The starting design was a 63-residue, three-helix minibinder against a cyclic nucleotide-binding domain-containing protein.

Target sequence: MAVSSPDLKAFLLATPFFGGLSDASLDLLISMLGVREFERGAVIVAEGEAGRSMFVVHSGTLEVSERLESGGAIHMSSLQPGDFFGEMTLLEMQNRSATVIAETPALLYELTAQQLYAFYKADIRAYVIVMQNINRELCRRLRRADARIKMLEMREAGAR

Starting binder sequence: SESLKELLKKFVAVMEPQAKRMGKSKNAKEIKKVVKKVKEALENGELKEAKKIIDKFLKKLFQ

Binder helix 1 laid Leu7, Phe11 and Val14 along the target between Tyr120 and Asn135, flanked by salt bridges from Glu2 to target Arg125 and from Arg21 to target Glu92. Helix 2 met the target loop at Met93, while helix 3 set Leu58 and Phe62 against a hydrophobic patch around target Tyr117 and Tyr127. All structures and binding effects described here were computed, not measured.

## Round 1: R21E/I54V

The R21E/I54V variant's predicted affinity for the target decreased sharply. Binder Arg21 had paired with target Glu92 and hydrogen-bonded to Asn135, while binder Ile54 had rested on target Tyr120. The variant could not be placed reliably. Repulsion between the two glutamates was a plausible cause, although this round did not separate the mutations.

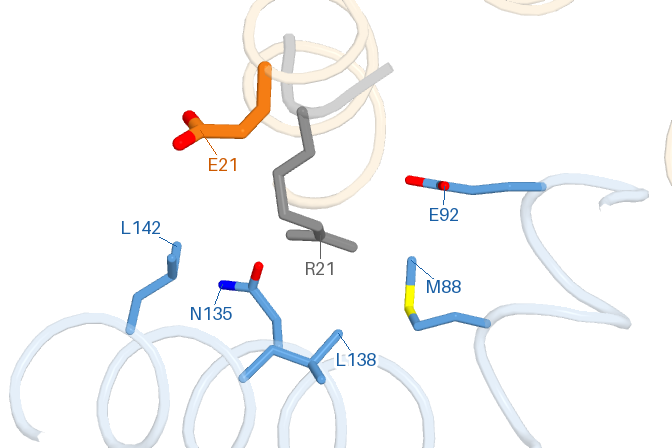
R21E near target Glu92 and Asn135, with the old side chain gray, the new one orange and target residues blue. Dashes in these pictures mark polar contacts in a single prediction; some don't hold up in repeat predictions, and the text doesn't count them.

## Round 2: L61Q/F62N

For L61Q/F62N, the affinity prediction was a steep decline from the parent. Binder Leu61 had covered target Met93, and binder Phe62 had nestled among target Leu91, Ala113, Leu116, Tyr117 and Tyr127. No dependable binding mode emerged, probably because polar amides suit this greasy surface poorly.

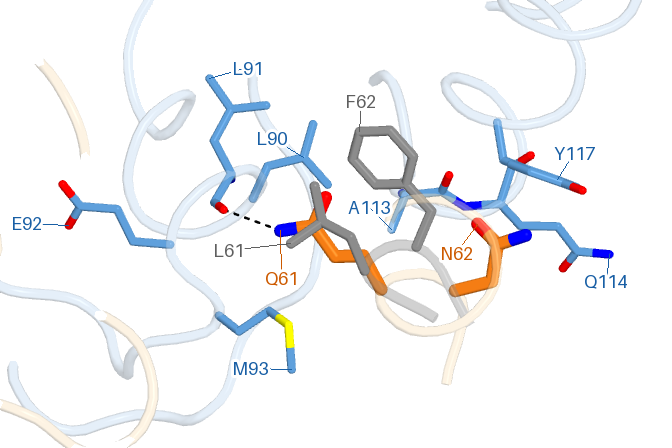
L61Q/F62N beside target Leu91, Met93, Ala113 and Tyr117.

## Round 3: L7I/R21N

Judged against the parent, the L7I/R21N variant's modelled hold on the target was firmer. Binder Leu7 had touched target Ile124, Arg125 and Val128, whereas Ile7 kept only Ile124. Binder Asn21 made no stable contact, Gln18 took over the hydrogen bond to target Asn135, and binder Asn27 lost its bond to the target Met93 backbone. These changes, mostly losses, did not explain the gain. The variant became the parent.

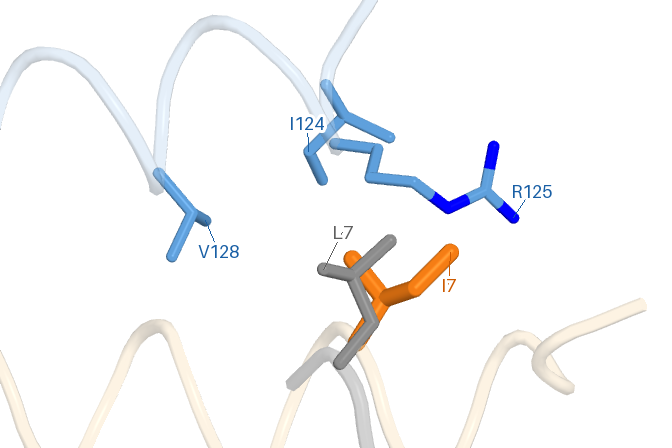
L7I beside target Ile124, Arg125 and Val128.

## Round 4: F11L

Carrying F11L, the predicted complex appeared more stable than the parent's. Leucine contacted target Tyr127 and Val128 just as phenylalanine had. The smaller, helix-favoring side chain may have fitted more comfortably while remaining hydrophobic. F11L was carried forward.

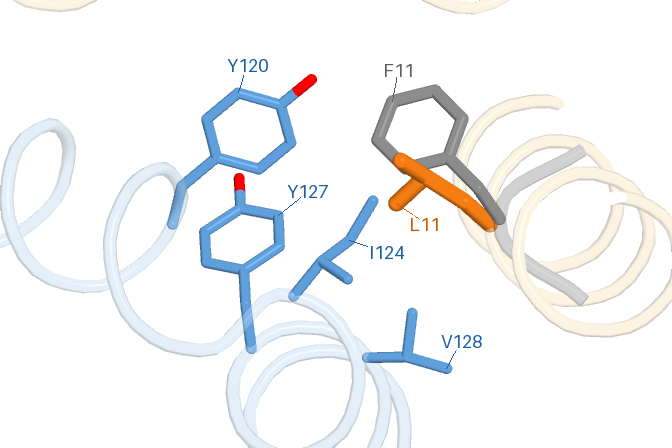
F11L against target Tyr127 and Val128.

## Round 5: K59L/L61A

The K59L/L61A variant's predicted affinity was essentially maintained. Binder Leu59 lay on target Tyr117 as lysine had, while binder Ala61 kept target Arg52 and Met93 but lost Leu91. Binder Gln18 also lost its bond to target Asn135. New packing of binder Phe57 on target Met93 and binder Phe62 on target Leu90 may have compensated. The parent was retained.

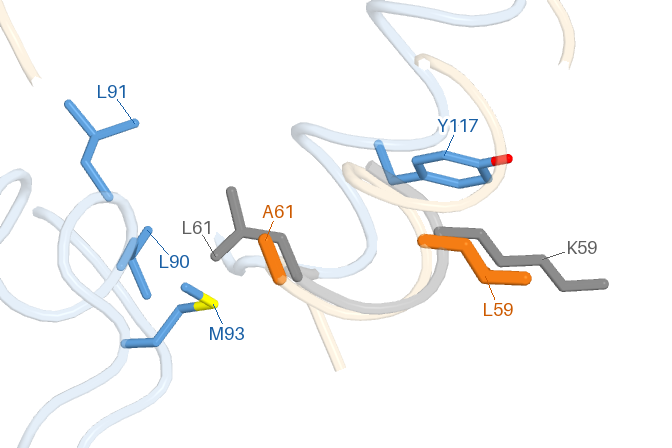
K59L/L61A with target Leu90, Leu91, Met93 and Tyr117.

## Round 6: E2P

For E2P, computed affinity declined from the parent. Proline preserved the backbone hydrogen bond to target Arg125 but could not form the glutamate's salt bridge, suggesting that the negative charge mattered in this binder loop.

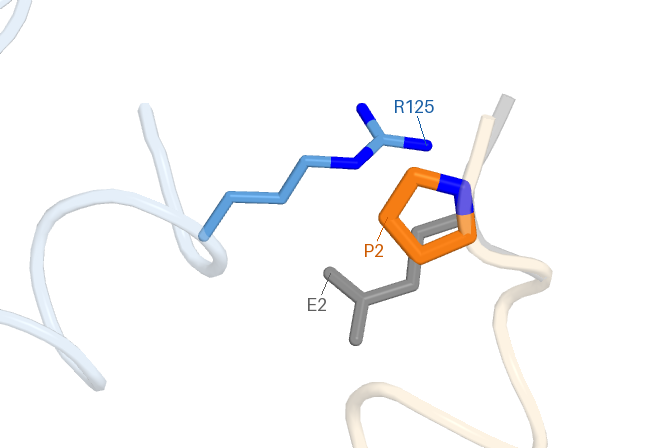
E2P next to target Arg125.

## Round 7: K10L/D55S

Relative to the parent, the K10L/D55S variant's predicted hold was far looser. Binder position 10 only grazed target Val128 and Gln132 in either form, and binder Ser55, like aspartate, touched and hydrogen-bonded to target Tyr120. Binder Gln18 lost its bond to target Asn135, but that loss had been tolerated in round 5. The contacts left the large drop unexplained.

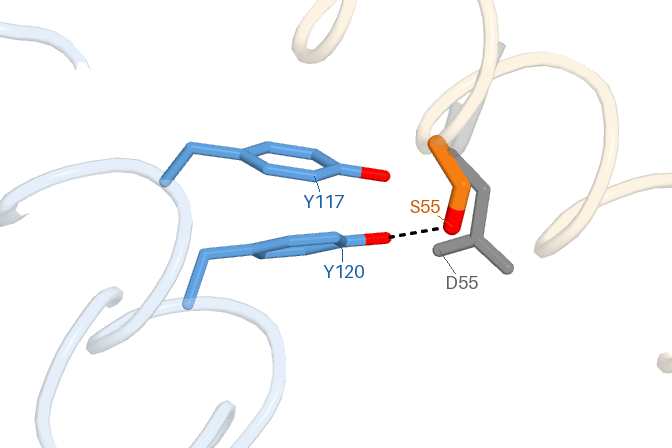
D55S beside target Tyr117 and Tyr120.

## Round 8: I54V

With I54V, the modelled complex appeared about as stable as the parent's. Valine, one carbon smaller, still reached target Tyr120. The mutation was not kept, but its neutrality pointed to R21E as the likelier source of the loss in round 1, albeit on a different parent.

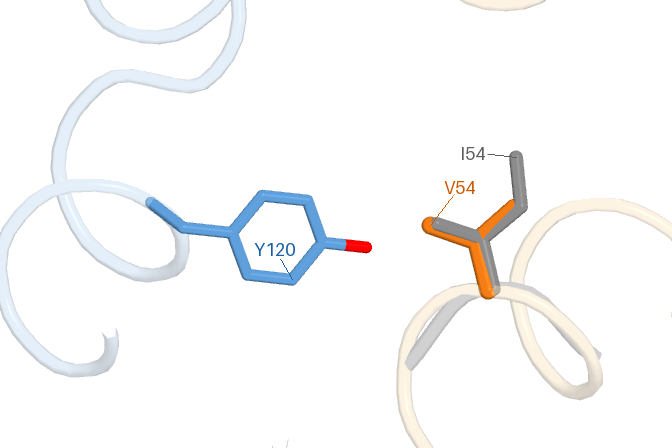
I54V against target Tyr120.

## Round 9: E2Y

The E2Y variant's expected affinity decreased. Again the backbone hydrogen bond to target Arg125 survived and the salt bridge did not. Similar results from residues as different as proline and tyrosine implicated the missing charge.

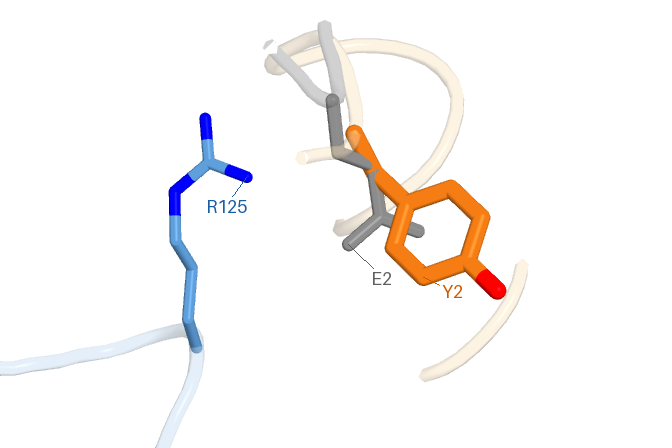
E2Y next to target Arg125.

## Round 10: F62P

For F62P, predicted affinity fell far below the parent's. The binder's phenyl ring had filled the patch lined by target Leu91, Ala113, Leu116, Tyr117 and Tyr127, and without it the binder's placement was uncertain. Proline probably left that patch unfilled and may also have distorted the end of helix 3.

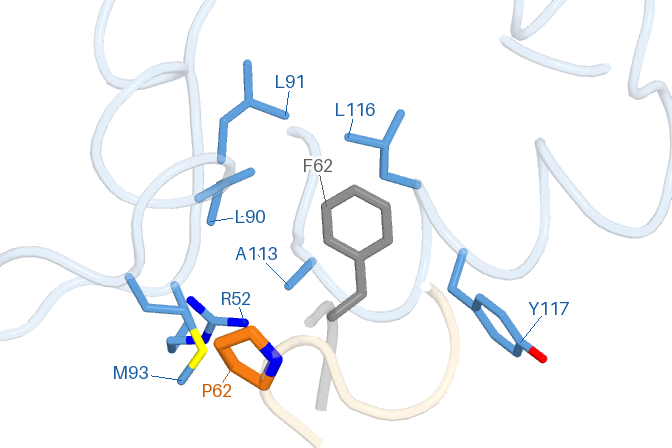
F62P laid onto the earlier design's pose, near target Leu91, Ala113, Leu116 and Tyr117.

## Round 11: D55L/F62N

Against the parent, the D55L/F62N variant's computed hold was much looser. No trustworthy arrangement was found. Leucine could not supply the side-chain hydrogen bond from binder Asp55 to target Tyr120, and asparagine lacked the nonpolar bulk of binder Phe62. Either could have contributed, although round 10 had shown that replacing Phe62 alone could be very costly.

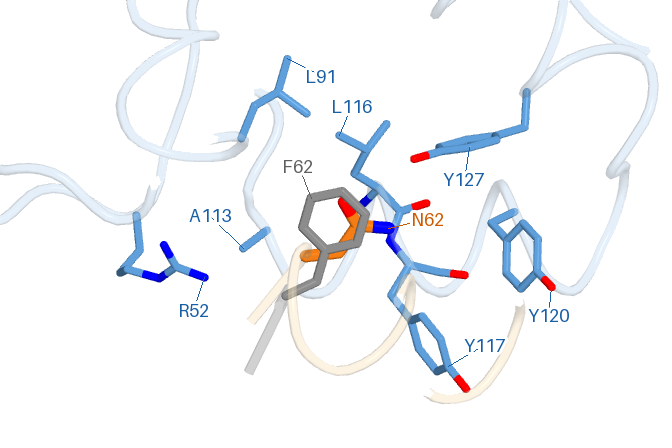
F62N laid onto the earlier design's pose, among target Leu91, Leu116, Tyr117 and Tyr127.

## Round 12: V14W/I54L

Carrying V14W/I54L, the predicted complex appeared less stable than the parent's. Binder Val14 had contacted target Met131 and Gln132, with a backbone hydrogen bond to Asn135. Tryptophan instead lay against target Leu91 and Met131 and bonded to the latter's backbone. Binder Leu54 largely withdrew from target Tyr120, although binder Asp55 gained a backbone bond to target Tyr117. Either the added bulk or the weakened packing could have been responsible.

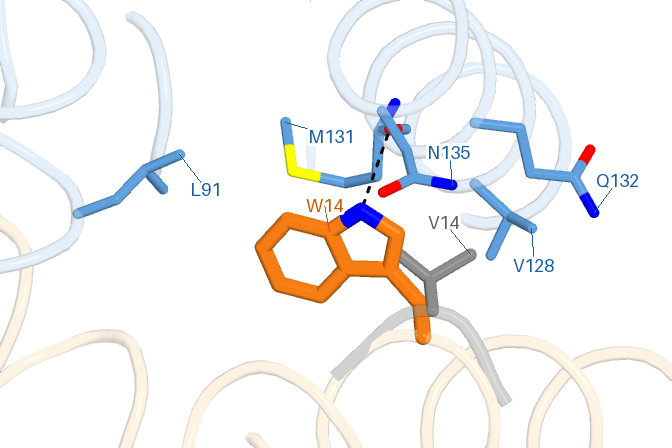
V14W among target Leu91, Met131, Gln132 and Asn135.

## Round 13: E2Q/L61D

The E2Q/L61D variant's predicted affinity decreased greatly, and its position on the target was unresolved. Glutamine removed the charge that had paired with target Arg125, while aspartate put a carboxylate where leucine had covered target Leu91 and Met93. Burying that charge would be costly and probably compounded the loss of the salt bridge.

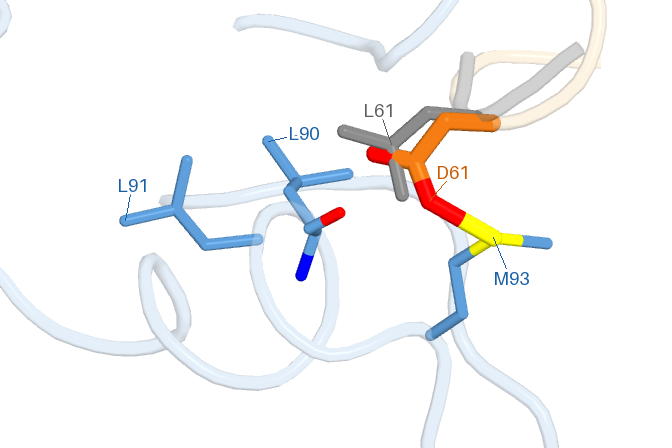
L61D beside target Leu90, Leu91 and Met93.

## Round 14: P17Y/L61Y

For P17Y/L61Y, the affinity prediction showed no real departure from the parent. Binder Tyr17 leaned on target Asn135, which proline had only brushed. Binder Tyr61 kept the leucine's contacts and added a hydrogen bond to the target Leu91 backbone. Binder Leu11 reached target Ile124, but binder Val14 lost target Gln132 and Asn135, so gains and losses may have cancelled. Neither mutation was kept.

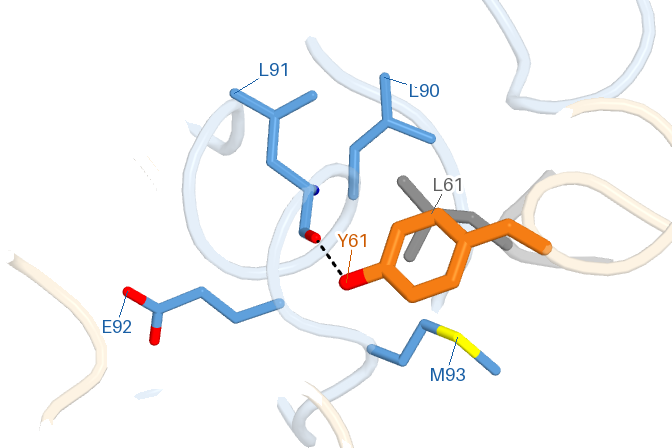
L61Y beside target Leu91, Glu92 and Met93.

## Round 15: P17A/N21R

Compared with the parent, the P17A/N21R variant's modelled hold was firmer. Where binder Asn21 had lacked a lasting partner, arginine hydrogen-bonded to target Asn135 and lay along Leu138 and Leu142, without re-forming its original salt bridge. Binder Val14 and Gln18 gave up their bonds to target Asn135, while binder Gln18 and Asn27 bonded to the target backbone at Leu91 and Met93, respectively. Binder Ala17 hardly touched the target, but removing proline may have relaxed helix 1 and helped position the arginine. The mutations were not tested separately, and both were carried forward.

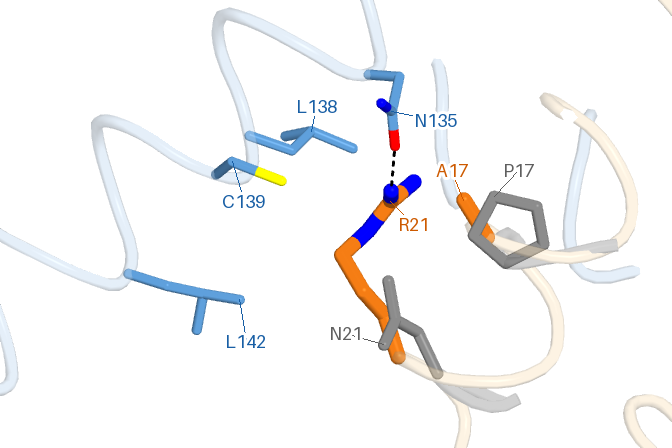
P17A/N21R with target Asn135, Leu138, Cys139 and Leu142.

## Round 16: F62Y

With F62Y, the computed complex appeared about as stable as the parent's. Tyrosine preserved the ring's packing and added a hydrogen bond to target Tyr127, which perhaps only repaid the cost of taking its hydroxyl out of water. The parent was retained.

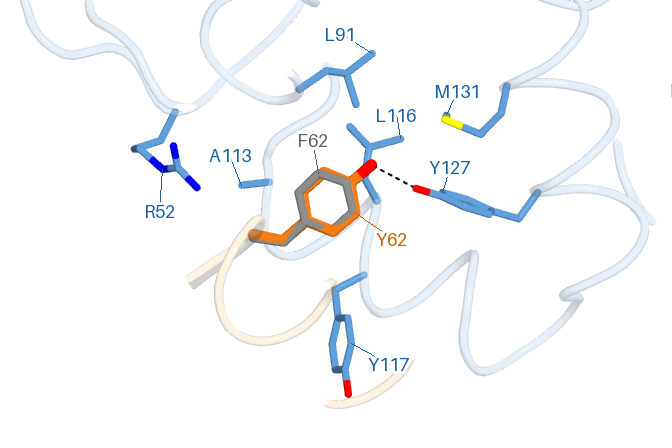
F62Y among target Leu91, Ala113, Leu116, Tyr117 and Tyr127.

## Round 17: E2K/L11R

The E2K/L11R variant's predicted affinity decreased sharply. Binder Lys2 exchanged the salt bridge with target Arg125 for a backbone hydrogen bond. Binder Arg11 still contacted target Tyr127 and Val128, but brought a charge to a site that had suited leucine. Repulsion from target Arg125 and charge burial may both have contributed.

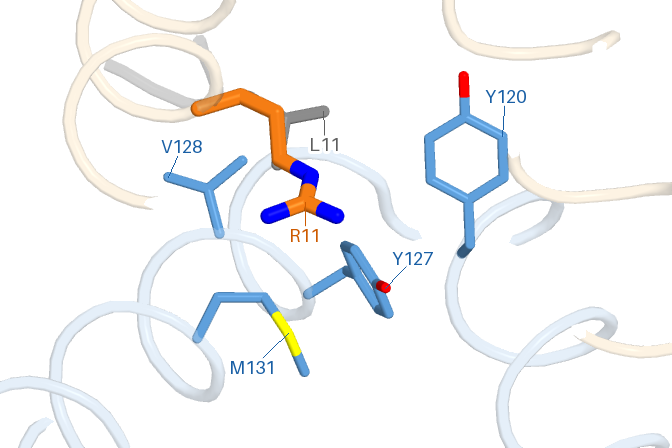
L11R against target Tyr120, Tyr127, Val128 and Met131.

## Final design

The best design was the round 15 variant, predicted to bind far better than the start and modelled with a confident interface. Its net mutations were L7I/F11L/P17A, since position 21 had returned to arginine.

Final binder sequence: SESLKEILKKLVAVMEAQAKRMGKSKNAKEIKKVVKKVKEALENGELKEAKKIIDKFLKKLFQ

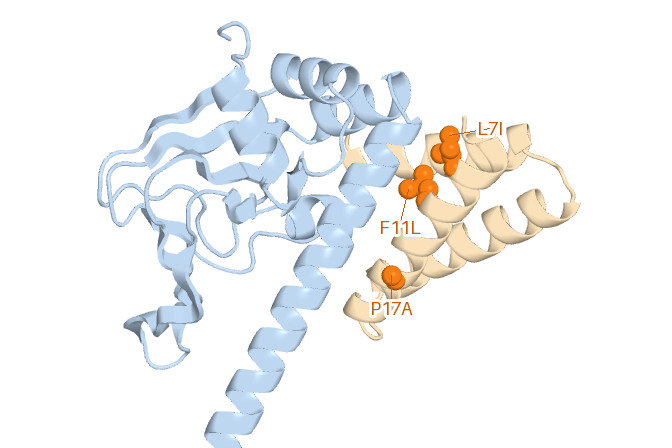
The final complex, with the target pale blue, the binder pale orange and side chains that differ from the start as orange spheres.

## What the predictions favored

The predictions favored an aromatic residue, phenylalanine or tyrosine, at binder position 62, sitting with Leu58 against the patch around target Tyr117 and Tyr127. Along binder helix 1, the best design used moderately sized hydrophobic residues at 7, 11 and 14, although only Leu11's benefit was isolated. Around this core, they favored binder Glu2 opposite target Arg125, and binder Arg21, together with Ala17, facing target Asn135, Leu138 and Leu142. Binder Asp55, which in the final model bonded to target Tyr120 and paired with Lys121, also seemed worth keeping, though it was never changed alone.

Binder position 54 tolerated valine, and position 61 accepted alanine or tyrosine in double mutants. The changes to avoid were losing the ring at 62 or the acid at 2 and, on the less direct evidence of paired mutations, placing a charge at 11 or 61, an acid at 21 or a bulky ring at 14.